The target is small ribosomal subunit protein uS17 from Synechococcus sp.

Target sequence: MAVKERVGTVVSDKMEKTVVVAVENRFPHPIYKKTVSRTTRYKVHDEDNRCQVGDRVRITETRPLSRSKRWAVAEIMTTKSGS

Starting antibody Fv, with heavy (H:) and light (L:) chains each numbered sequentially: VH: EVQLVQSGAEVKKPGASVKVSCKASGYTFTTYLMYWVRQAPGQGLEWIGEIDPEDSGTNFNEKFKSRATLTVDTSTSTAYLELSSLRSEDTAVYYCARGRTMQYWGQGTLVTVSS VL: DIQMTQSPSSLSASVGDRVTITCKASQNVSKILAWFQQKPGKAPKGLIRSAYILESGVPSRFSGSGSGTDFTLTISSLQPEDFATYYCQQYDSKPQTFGQGTKVEIK

Predicted complex (target, then binder):
């Protein structure tokens, strides 16, 4: 069973064992054909408080940990990414 | 580059107050919590508290809660620690540090409390 | 409050030695533990977060391990610039607390 994955940037690490990850989706505008983007923010479980703001992370969908937390950090891909 | 630049050394008498500043640059000030830690001469590190510059929300070590005030000025990207009712045991270097892993630290501010 | 106890309080070592510093928490802190290095007159510098993750720019001779209550910082081959005081810190619960420090001196 394939698990849903996303790649994004940590934008908040202020909560205990939880980070906010911004995932950018890019697509051509249907009329203007220029690339546009939409950013979705996810609450992501970070069991060991290992992420910090600016990290590029891979997140995976998990069983619901709370009403708003259905994702967990799978991998920290880079640290100290600029934002 | 990220920098935290603190105000200069202070000499105070017991019972007075001190206000230490920490000016941040090189990042978006409101993105990270700011922490305050102190170190008495020849001693280890002691966590004072934290402030979220986005909403001024704070948490304190209970030891300091009645005497410490943390504030921010987002227009100047500056955090402040005020400690009142100073005692000789408050003599220490006071540090600001950014982020929950405290990766970036100010240079420290020596506060000396003596009669 | 969670008390952090480091061992030893100080040690003397030679360049090239393997150095091990331990840190014991009075309660389970999972892996939510950091290590810092401090040289005289300087602010602390972060070495390791989450018990085992090296901070950016930290040499690979530094490593951390442990979970729960018992943690270890290891320097595999001590270098002249590593003579400093080392602190562990739990940041699992508030107030965050530090160990009393371990001074590493040149022999």
């Amino acid at each position: 069973m394939a698990v849903k994955e996303r790649v994004g940037t940590v934008v908040s690490d202020k909560m205990e064992k939880t980070v906010v990850v911004a995932v950018e989706n890019r697509f051509p505008h249907p009329i203007y054909k220029k690339t546009v983007s939409r950013t979705t923010r996810y609450k992501v479980h970070d069991e060991d408080n290992r992420c910090q703001v600016g990290d590029r992370v891979r997140i995976t969908e998990t069983r619901p940990l709370s009403r708003s937390k259905r994702w967990a950090v799978a991998e920290i891909m880079t640290t100290k990414s600029g934002s | 580059e990220v920098q935290l630049v603190q105000s200069g050394a202070e000499v105070k008498k017991p019972g007075a107050s001190v206000k230490v500043s920490c000016k941040a640059s090189g990042y978006t000030f409101t993105t990270y919590l700011m922490y305050w830690v102190r170190q008495a001469p020849g001693q280890g590190l002691e966590w004072i508290g934290e402030i979220d510059p986005e909403d001024s929300g704070t948490n304190f070590n209970e030891k300091f809660k009645s005497r410490a005030t943390l504030t921010v000025d987002t227009s100047t990207s500056t955090a402040y620690l005020e400690l009142s009712s100073l005692r000789s045991e408050d003599t220490a270097v006071y540090y600001c540090a950014r982020g929950r892993t405290m990766q970036y630290w100010g240079q420290g501010t020596l506060v000396t409390v003596s009669s | 409050d969670i008390q952090m106890t480091q061992s030893p309080s100080s040690l003397s070592a030679s360049v090239g030695d393997r150095v091990t510093i331990t840190c014991k928490a009075s309660q389970n802190v999972s892996k939510i533990l950091a290590w810092f290095q401090q040289k005289p007159g300087k602010a602390p510098k972060g070495l390791i977060r989450s018990a085992y993750i090296l901070e950016s720019g930290v040499p690979s001779r530094f490593s951390g391990s442990g979970s729960g209550t018992d943690f270890t910082l290891t320097i595999s081959s001590l270098q002249p610039e590593d003579f400093a005081t080392y602190y562990c810190q739990q940041y699992d619960s508030k107030p965050q607390t530090f160990g009393q420090g371990t001074k590493v001196e040149i022999k």

All structures and effects on binding described here are computed predictions, not measurements.

## Candidate 1

Introducing H:Tyr32 to Met, L:Ile32 to Lys and L:Ile53 to Leu increases predicted affinity. The starting design has no reliable binding pose, whereas this candidate does. H:Met32 in CDR-H1 packs against target Val53, L:Lys32 in CDR-L1 rests on target Asp48 and Asn49, and L:Leu53 in CDR-L2 grazes target Arg50 and Ile76. Methionine suits a hydrophobic partner and lysine an acidic loop, but their contributions cannot be separated. This becomes the baseline, the design that receives further edits.

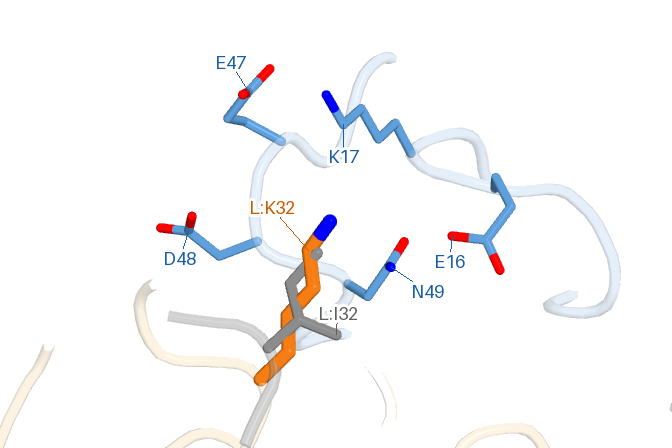
L:Ile32 to Lys beside target Lys17, Asp48 and Asn49, with the old side chain gray, the new one orange and target residues blue. The close-ups each come from a single predicted structure, whose polar contacts are dashed; the text counts only contacts that most of the models share.

## Candidate 2

The L:Gln96 to Arg variant is predicted to engage the target more strongly than the baseline. Neither residue at this CDR-L3 position holds a target contact. Elsewhere, H:Thr31 gains a backbone-to-backbone hydrogen bond with target Asp13, so the effect may be indirect. The edit is kept.

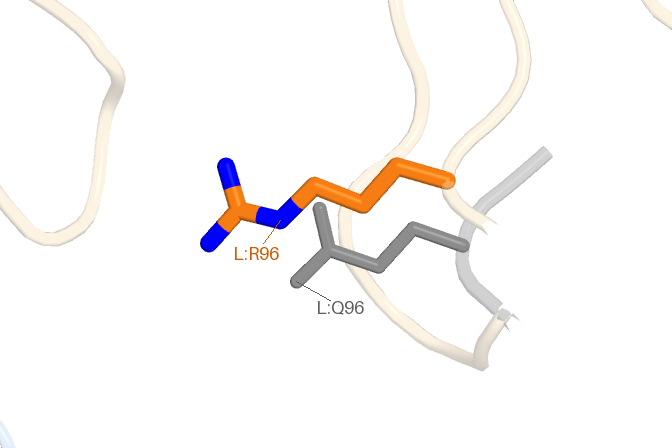
L:Gln96 to Arg, with no target residue near enough to draw.

## Candidate 3

With H:Tyr104 to Asn and L:Ser50 to Asp, the modelled interaction suffers greatly. No reliable pose remains. H:Tyr104 in CDR-H3 has no lasting target contact in the baseline, while L:Ser50 in CDR-L2 packs against target Arg50. Aspartate might seem a good partner for arginine, but the surrounding target loop is acidic, and losing the tyrosine could also unsettle CDR-H3. Both edits are dropped.

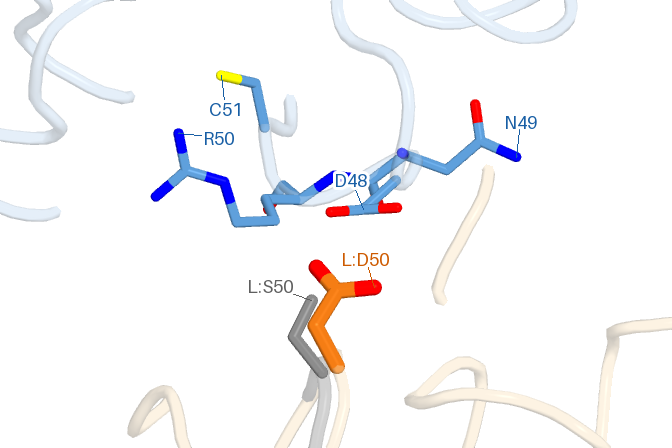
L:Ser50 to Asp, laid onto the baseline pose near target Asp48, Asn49 and Arg50.

## Candidate 4

As for L:Ser30 to Thr, predicted binding is essentially unaffected. Neither side chain at this CDR-L1 position makes steady contact with the target, so the extra methyl group probably has nothing to act on. The baseline stays.

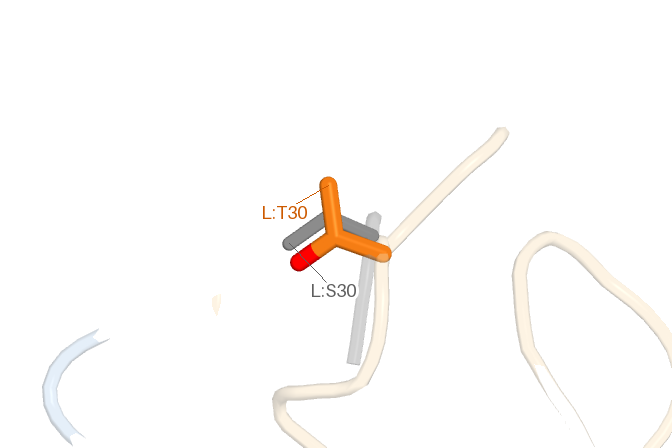
L:Ser30 to Thr, with no target residue within drawing range.

## Candidate 5

H:Gln103 to Arg registers as probably neutral for predicted affinity. The CDR-H3 glutamine hydrogen-bonds to target Gln52, which arginine only brushes, and H:Thr31 loses its backbone hydrogen bond to target Ser12. Neither bond appears indispensable here. The edit is not adopted.

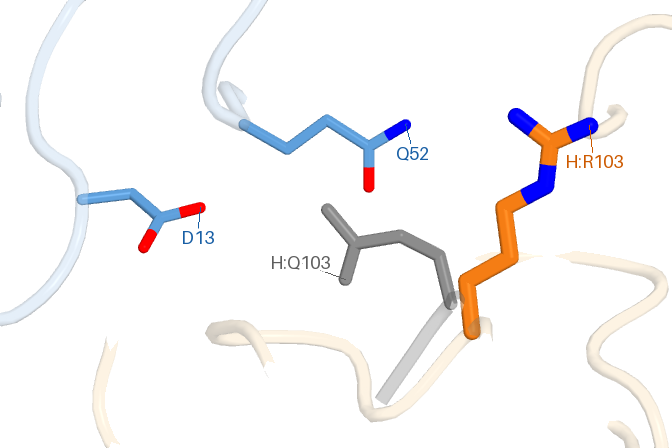
H:Gln103 to Arg near target Asp13 and Gln52.

## Candidate 6

The binder is modified by H:Leu33 to Gln, H:Gln103 to Asn and L:Arg49 to Asn, and its predicted affinity falls sharply. The model no longer settles on a pose. In the baseline, H:Leu33 in CDR-H1 packs against target Lys14, and H:Gln103 bonds to target Gln52. The framework residue L:Arg49 forms a salt bridge with target Asp55 and hydrogen-bonds to target Gln52 and the Arg50 backbone.

Short, neutral asparagine cannot match arginine's reach or charge, and glutamine is a more polar packing partner than leucine. Either could contribute to the loss. None of the edits is kept.

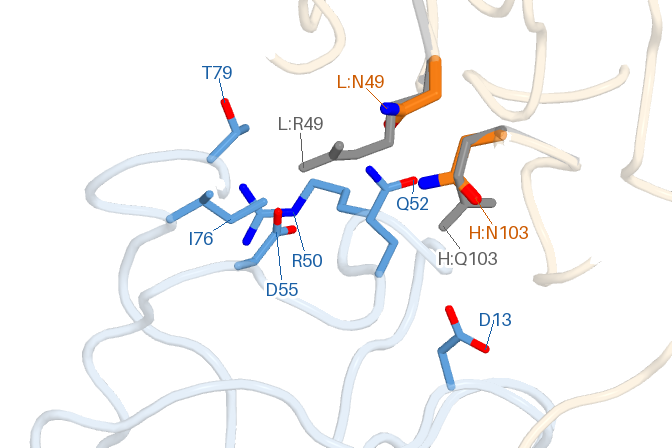
L:Arg49 to Asn and H:Gln103 to Asn, laid onto the baseline pose near target Arg50, Gln52 and Asp55.

## Candidate 7

Introducing L:Ser56 to Val leaves predicted affinity about the same. The CDR-L2 serine packs against target Lys80, while valine makes no lasting contact, suggesting that this packing adds little. Serine stays.

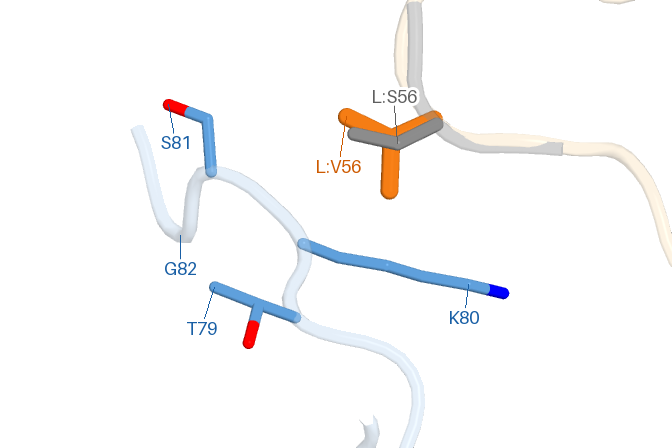
L:Ser56 to Val near target Thr79, Lys80 and Ser81.

## Candidate 8

The variant with H:Thr31 to Asp and L:Lys32 to Arg is predicted to engage the target less strongly than the baseline. H:Asp31 keeps the backbone hydrogen bond to target Ser12, but loses threonine's packing there and the backbone bond to target Asp13. L:Arg32 adds a salt bridge with target Asp48 and a hydrogen bond to the target Glu47 backbone, yet brings its positive charge close to target Lys17.

That repulsion or the lost threonine contacts may outweigh the gains: a new salt bridge does not guarantee a better design. Both edits are dropped.

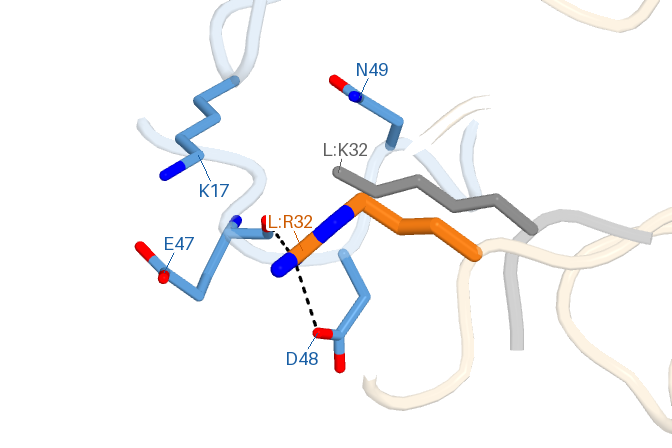
L:Lys32 to Arg among target Lys17, Glu47, Asp48 and Asn49.

## Candidate 9

With H:Thr31 to Val and H:Gln103 to Asp, the modelled interaction suffers. Valine resembles threonine in shape but lacks its hydroxyl, and it packs against target Val53 in place of the contacts with target Ser12 and Asp13. H:Asp103 still bonds to target Gln52. H:Arg100 gains a hydrogen bond to the target Asn49 backbone, while L:Arg49 loses its bond to target Gln52.

As in candidate 8, losing threonine's contacts is a plausible cause, though the added negative charge may also matter. The baseline stands.

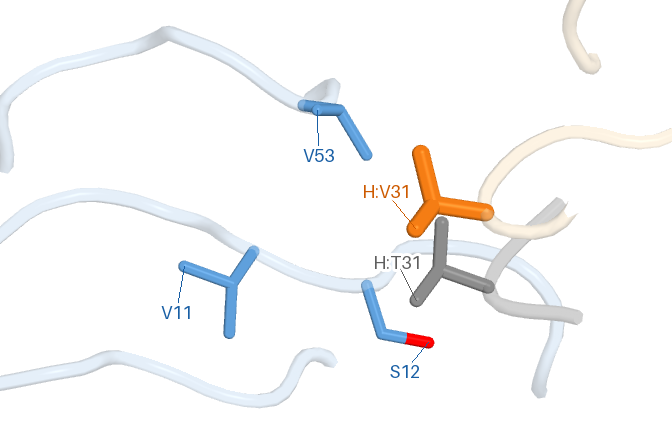
H:Thr31 to Val near target Val11, Ser12 and Val53.

## Candidate 10

In the case of L:Val29 to Ile and L:Glu55 to Gln, predicted binding improves. Position L:29 in CDR-L1 has no steady target contact either way. In CDR-L2, L:Gln55 keeps glutamate's hydrogen bond to target Gln52 while shedding the charge, which may suit a surface bearing several aspartates.

H:Arg100 gains a backbone hydrogen bond to target Asp13. L:Arg49 again loses its bond to target Gln52, so that bond appears dispensable. Both edits enter the baseline.

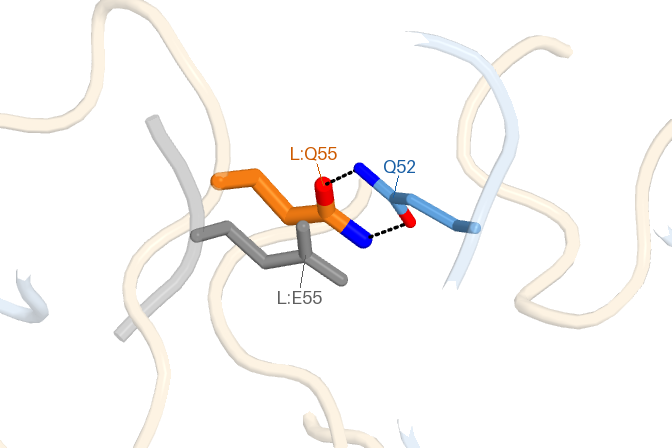
L:Glu55 to Gln beside target Gln52.

## Candidate 11

H:Thr31 to Val, H:Asp52 to Leu and L:Tyr91 to Thr together signal a large loss of predicted affinity. No dependable pose is found. In the baseline, H:Asp52 in CDR-H2 forms a salt bridge with target Lys14, which leucine cannot do, while L:Tyr91 in CDR-L3 only skims target Asn49. H:Val31 still allowed a pose in candidate 9, which casts suspicion on the lost salt bridge without isolating it. All three edits are discarded.

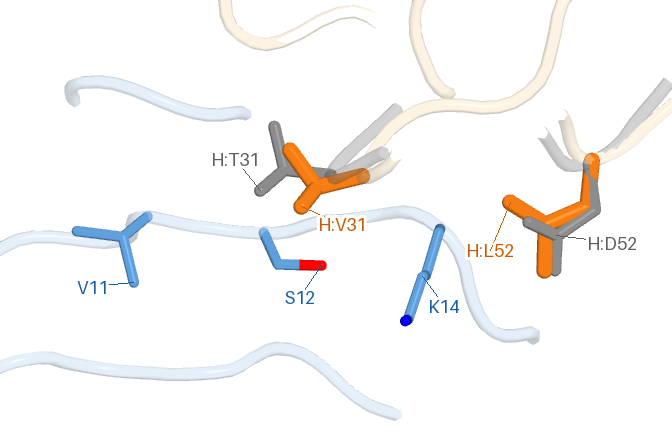
H:Thr31 to Val and H:Asp52 to Leu near target Val11, Ser12 and Lys14.

## Candidate 12

Through H:Leu33 to Met, H:Arg100 to Ser and L:Ser30 to Gly, predicted affinity falls steeply. The pose becomes unreliable. In the baseline, H:Arg100 in CDR-H3 forms a salt bridge with target Asp46 and hydrogen-bonds to target Asn49 and the backbones of target Asp13, Met15, Thr18 and Cys51. Serine is far too short to tie these loops together.

That is the likeliest explanation, although the edits also alter H:Leu33's packing partner role at target Lys14 and L:Ser30's faint contact with target Asp48. None is kept.

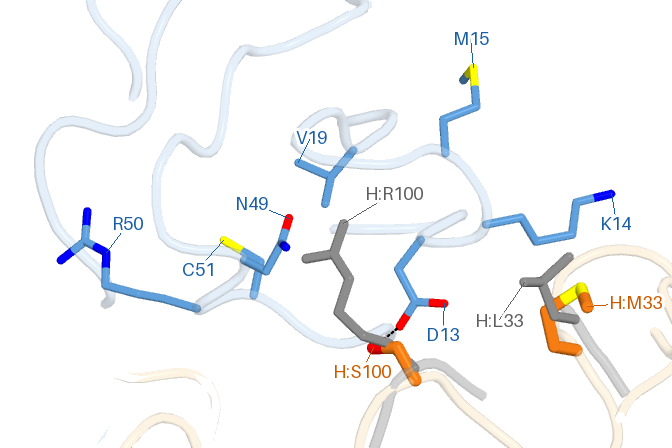
H:Arg100 to Ser and H:Leu33 to Met near target Asp13, Lys14, Met15, Asn49 and Cys51.

## Candidate 13

Introducing H:Leu33 to Gly and H:Gly99 to Lys greatly decreases predicted affinity. The model finds no trustworthy pose. Glycine at H:33 removes the side chain that packs against target Lys14. H:Gly99 in CDR-H3 lies just within reach of target Asp13, and lysine, despite its complementary charge, may crowd the site or distort the loop next to H:Arg100. The baseline is unchanged.

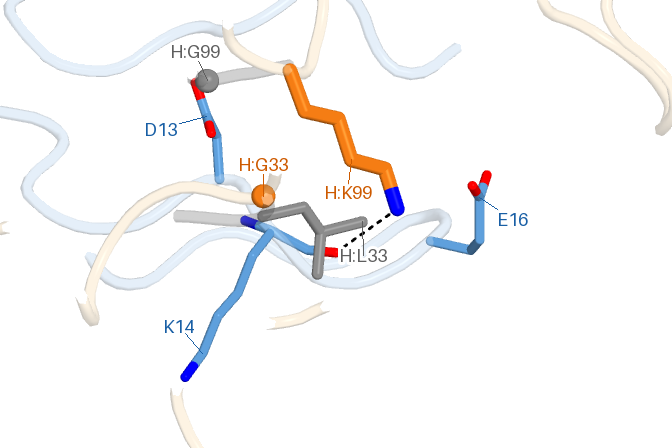
H:Gly99 to Lys and H:Leu33 to Gly near target Asp13, Lys14 and Glu16.

## Candidate 14

The variant with H:Met32 to Tyr and L:Lys32 to Ile, restoring two starting residues, is predicted to bind less strongly than the baseline. H:Tyr32 still packs against target Val53, and L:Ile32 against target Asp48 and Asn49. L:Lys31 and L:Leu53 even gain packing on target Asp48 and Arg50, respectively.

However, H:Thr31 trades its contacts with target Ser12 and Asp13 for packing on target Val53. The bulkier tyrosine may shift its neighbour, or the acidic loop may favor lysine's charge. Methionine and lysine stay.

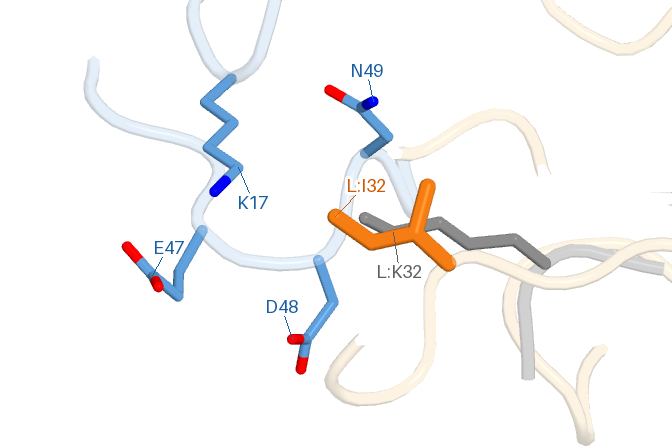
L:Lys32 to Ile near target Lys17, Glu47, Asp48 and Asn49.

## Candidate 15

With H:Asp52 to Ser, L:Arg49 to Lys and L:Tyr52 to Lys, the modelled interaction suffers severely. No convincing pose survives. Serine cannot maintain the salt bridge to target Lys14. Lysine at L:49 keeps the positive charge but lacks the broad guanidinium group suited to spanning target Asp55 and the Arg50 backbone. L:Tyr52 in CDR-L2 has no steady contact to lose. Disturbing both salt bridges is a plausible cause, and the edits are dropped.

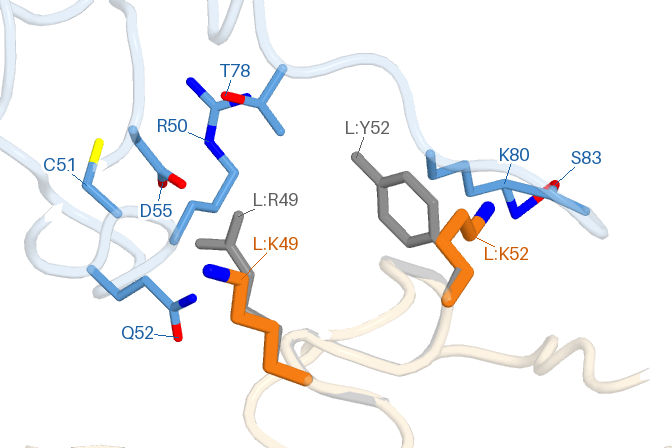
L:Arg49 to Lys and L:Tyr52 to Lys, laid onto the baseline pose near target Arg50, Asp55 and Lys80.

## Candidate 16

As for H:Thr30 to Phe with L:Arg49 to His, predicted binding suffers. H:Phe30 in CDR-H1 preserves the backbone hydrogen bond to target Lys14. Histidine, shorter and mostly neutral, still packs against target Gln52 but loses the salt bridge to target Asp55 and the bond to the target Arg50 backbone. H:Arg100 also loses its hydrogen bond to target Asn49. The contacts point mainly to L:49, though the edit is not tested alone. Neither is kept.

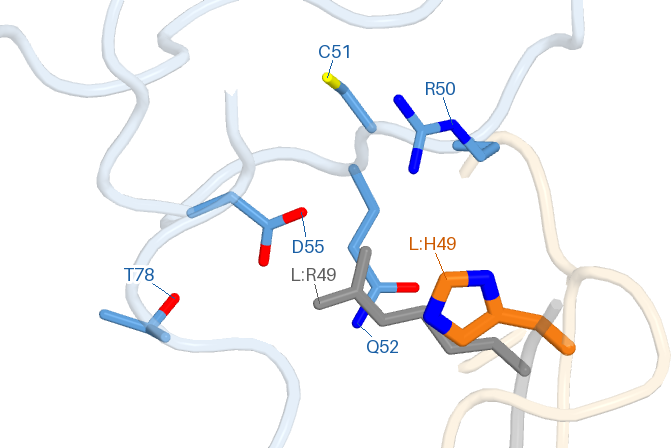
L:Arg49 to His near target Arg50, Gln52 and Asp55.

## Candidate 17

H:Arg98 to Leu and L:Tyr52 to Val together signal a gain in predicted affinity. Neither residue at H:98 in CDR-H3 holds a target contact. L:Val52 forms a backbone-to-backbone hydrogen bond with target Gly82, perhaps because the smaller side chain lets the target's tail approach. H:Gln103 now hydrogen-bonds to target Asp13 and packs against target Gln52 instead of bonding to it. Either edit could be responsible, and both are kept.

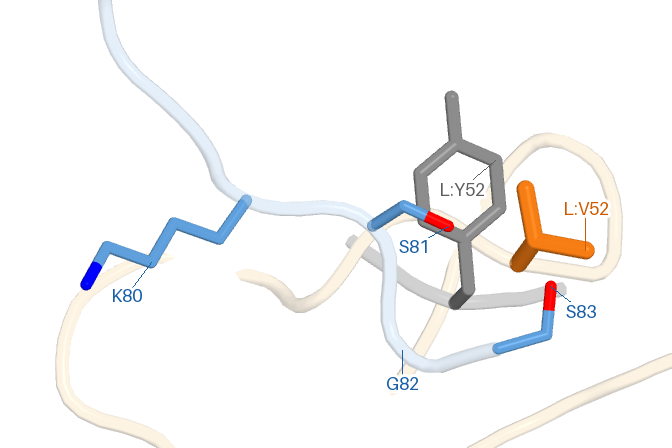
L:Tyr52 to Val near target Lys80, Ser81, Gly82 and Ser83.

## What the target wants

Candidate 17 is the best design, carrying the edits from candidates 1, 2, 10 and 17. Its predicted binding is far better than the starting design's, although the modelled interface is only moderately confident.

Final sequences: VH: EVQLVQSGAEVKKPGASVKVSCKASGYTFTTMLMYWVRQAPGQGLEWIGEIDPEDSGTNFNEKFKSRATLTVDTSTSTAYLELSSLRSEDTAVYYCALGRTMQYWGQGTLVTVSS VL: DIQMTQSPSSLSASVGDRVTITCKASQNISKKLAWFQQKPGKAPKGLIRSAVLLQSGVPSRFSGSGSGTDFTLTISSLQPEDFATYYCQQYDSKPRTFGQGTKVEIK

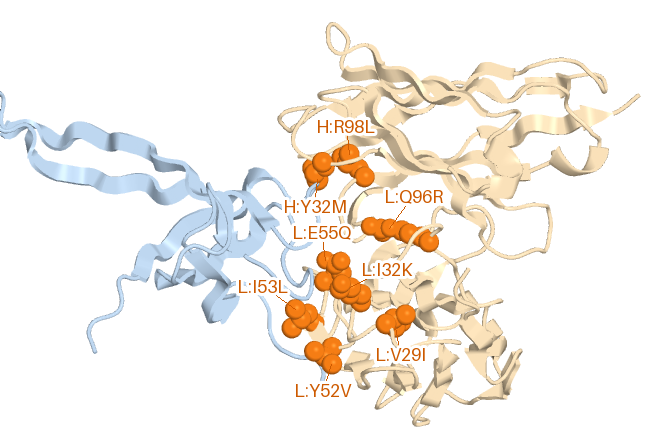
The final complex, with the target pale blue, the binder pale orange and side chains that differ from the start as orange spheres.

The predictions favor long, positively charged arginines at two sites: H:100, reaching target Asp46 and the nearby loop backbones, and L:49, reaching target Asp55 and the Arg50 backbone. Target Lys14 is best served by acidic H:Asp52 and H:Glu54, with hydrophobic H:Leu33 alongside. Small, polar H:Thr31 suits target Val11, Ser12 and Asp13, flexible H:Met32 suits target Val53, and L:Lys32 suits target Asp48.

Around target Gln52, the favored design uses neutral polar residues: H:Thr101, H:Gln103 and L:Gln55. L:Val52 and L:Leu54 meet the target's tail through backbone hydrogen bonds. L:Arg96 is favored even without a direct contact.

The predictions argue against shortening either interface arginine, removing the charge at H:52, replacing H:Leu33 or H:Thr31, enlarging H:Gly99, or placing an acid at L:50. These cautions come from combined edits, so each is an inference about which contacts matter most.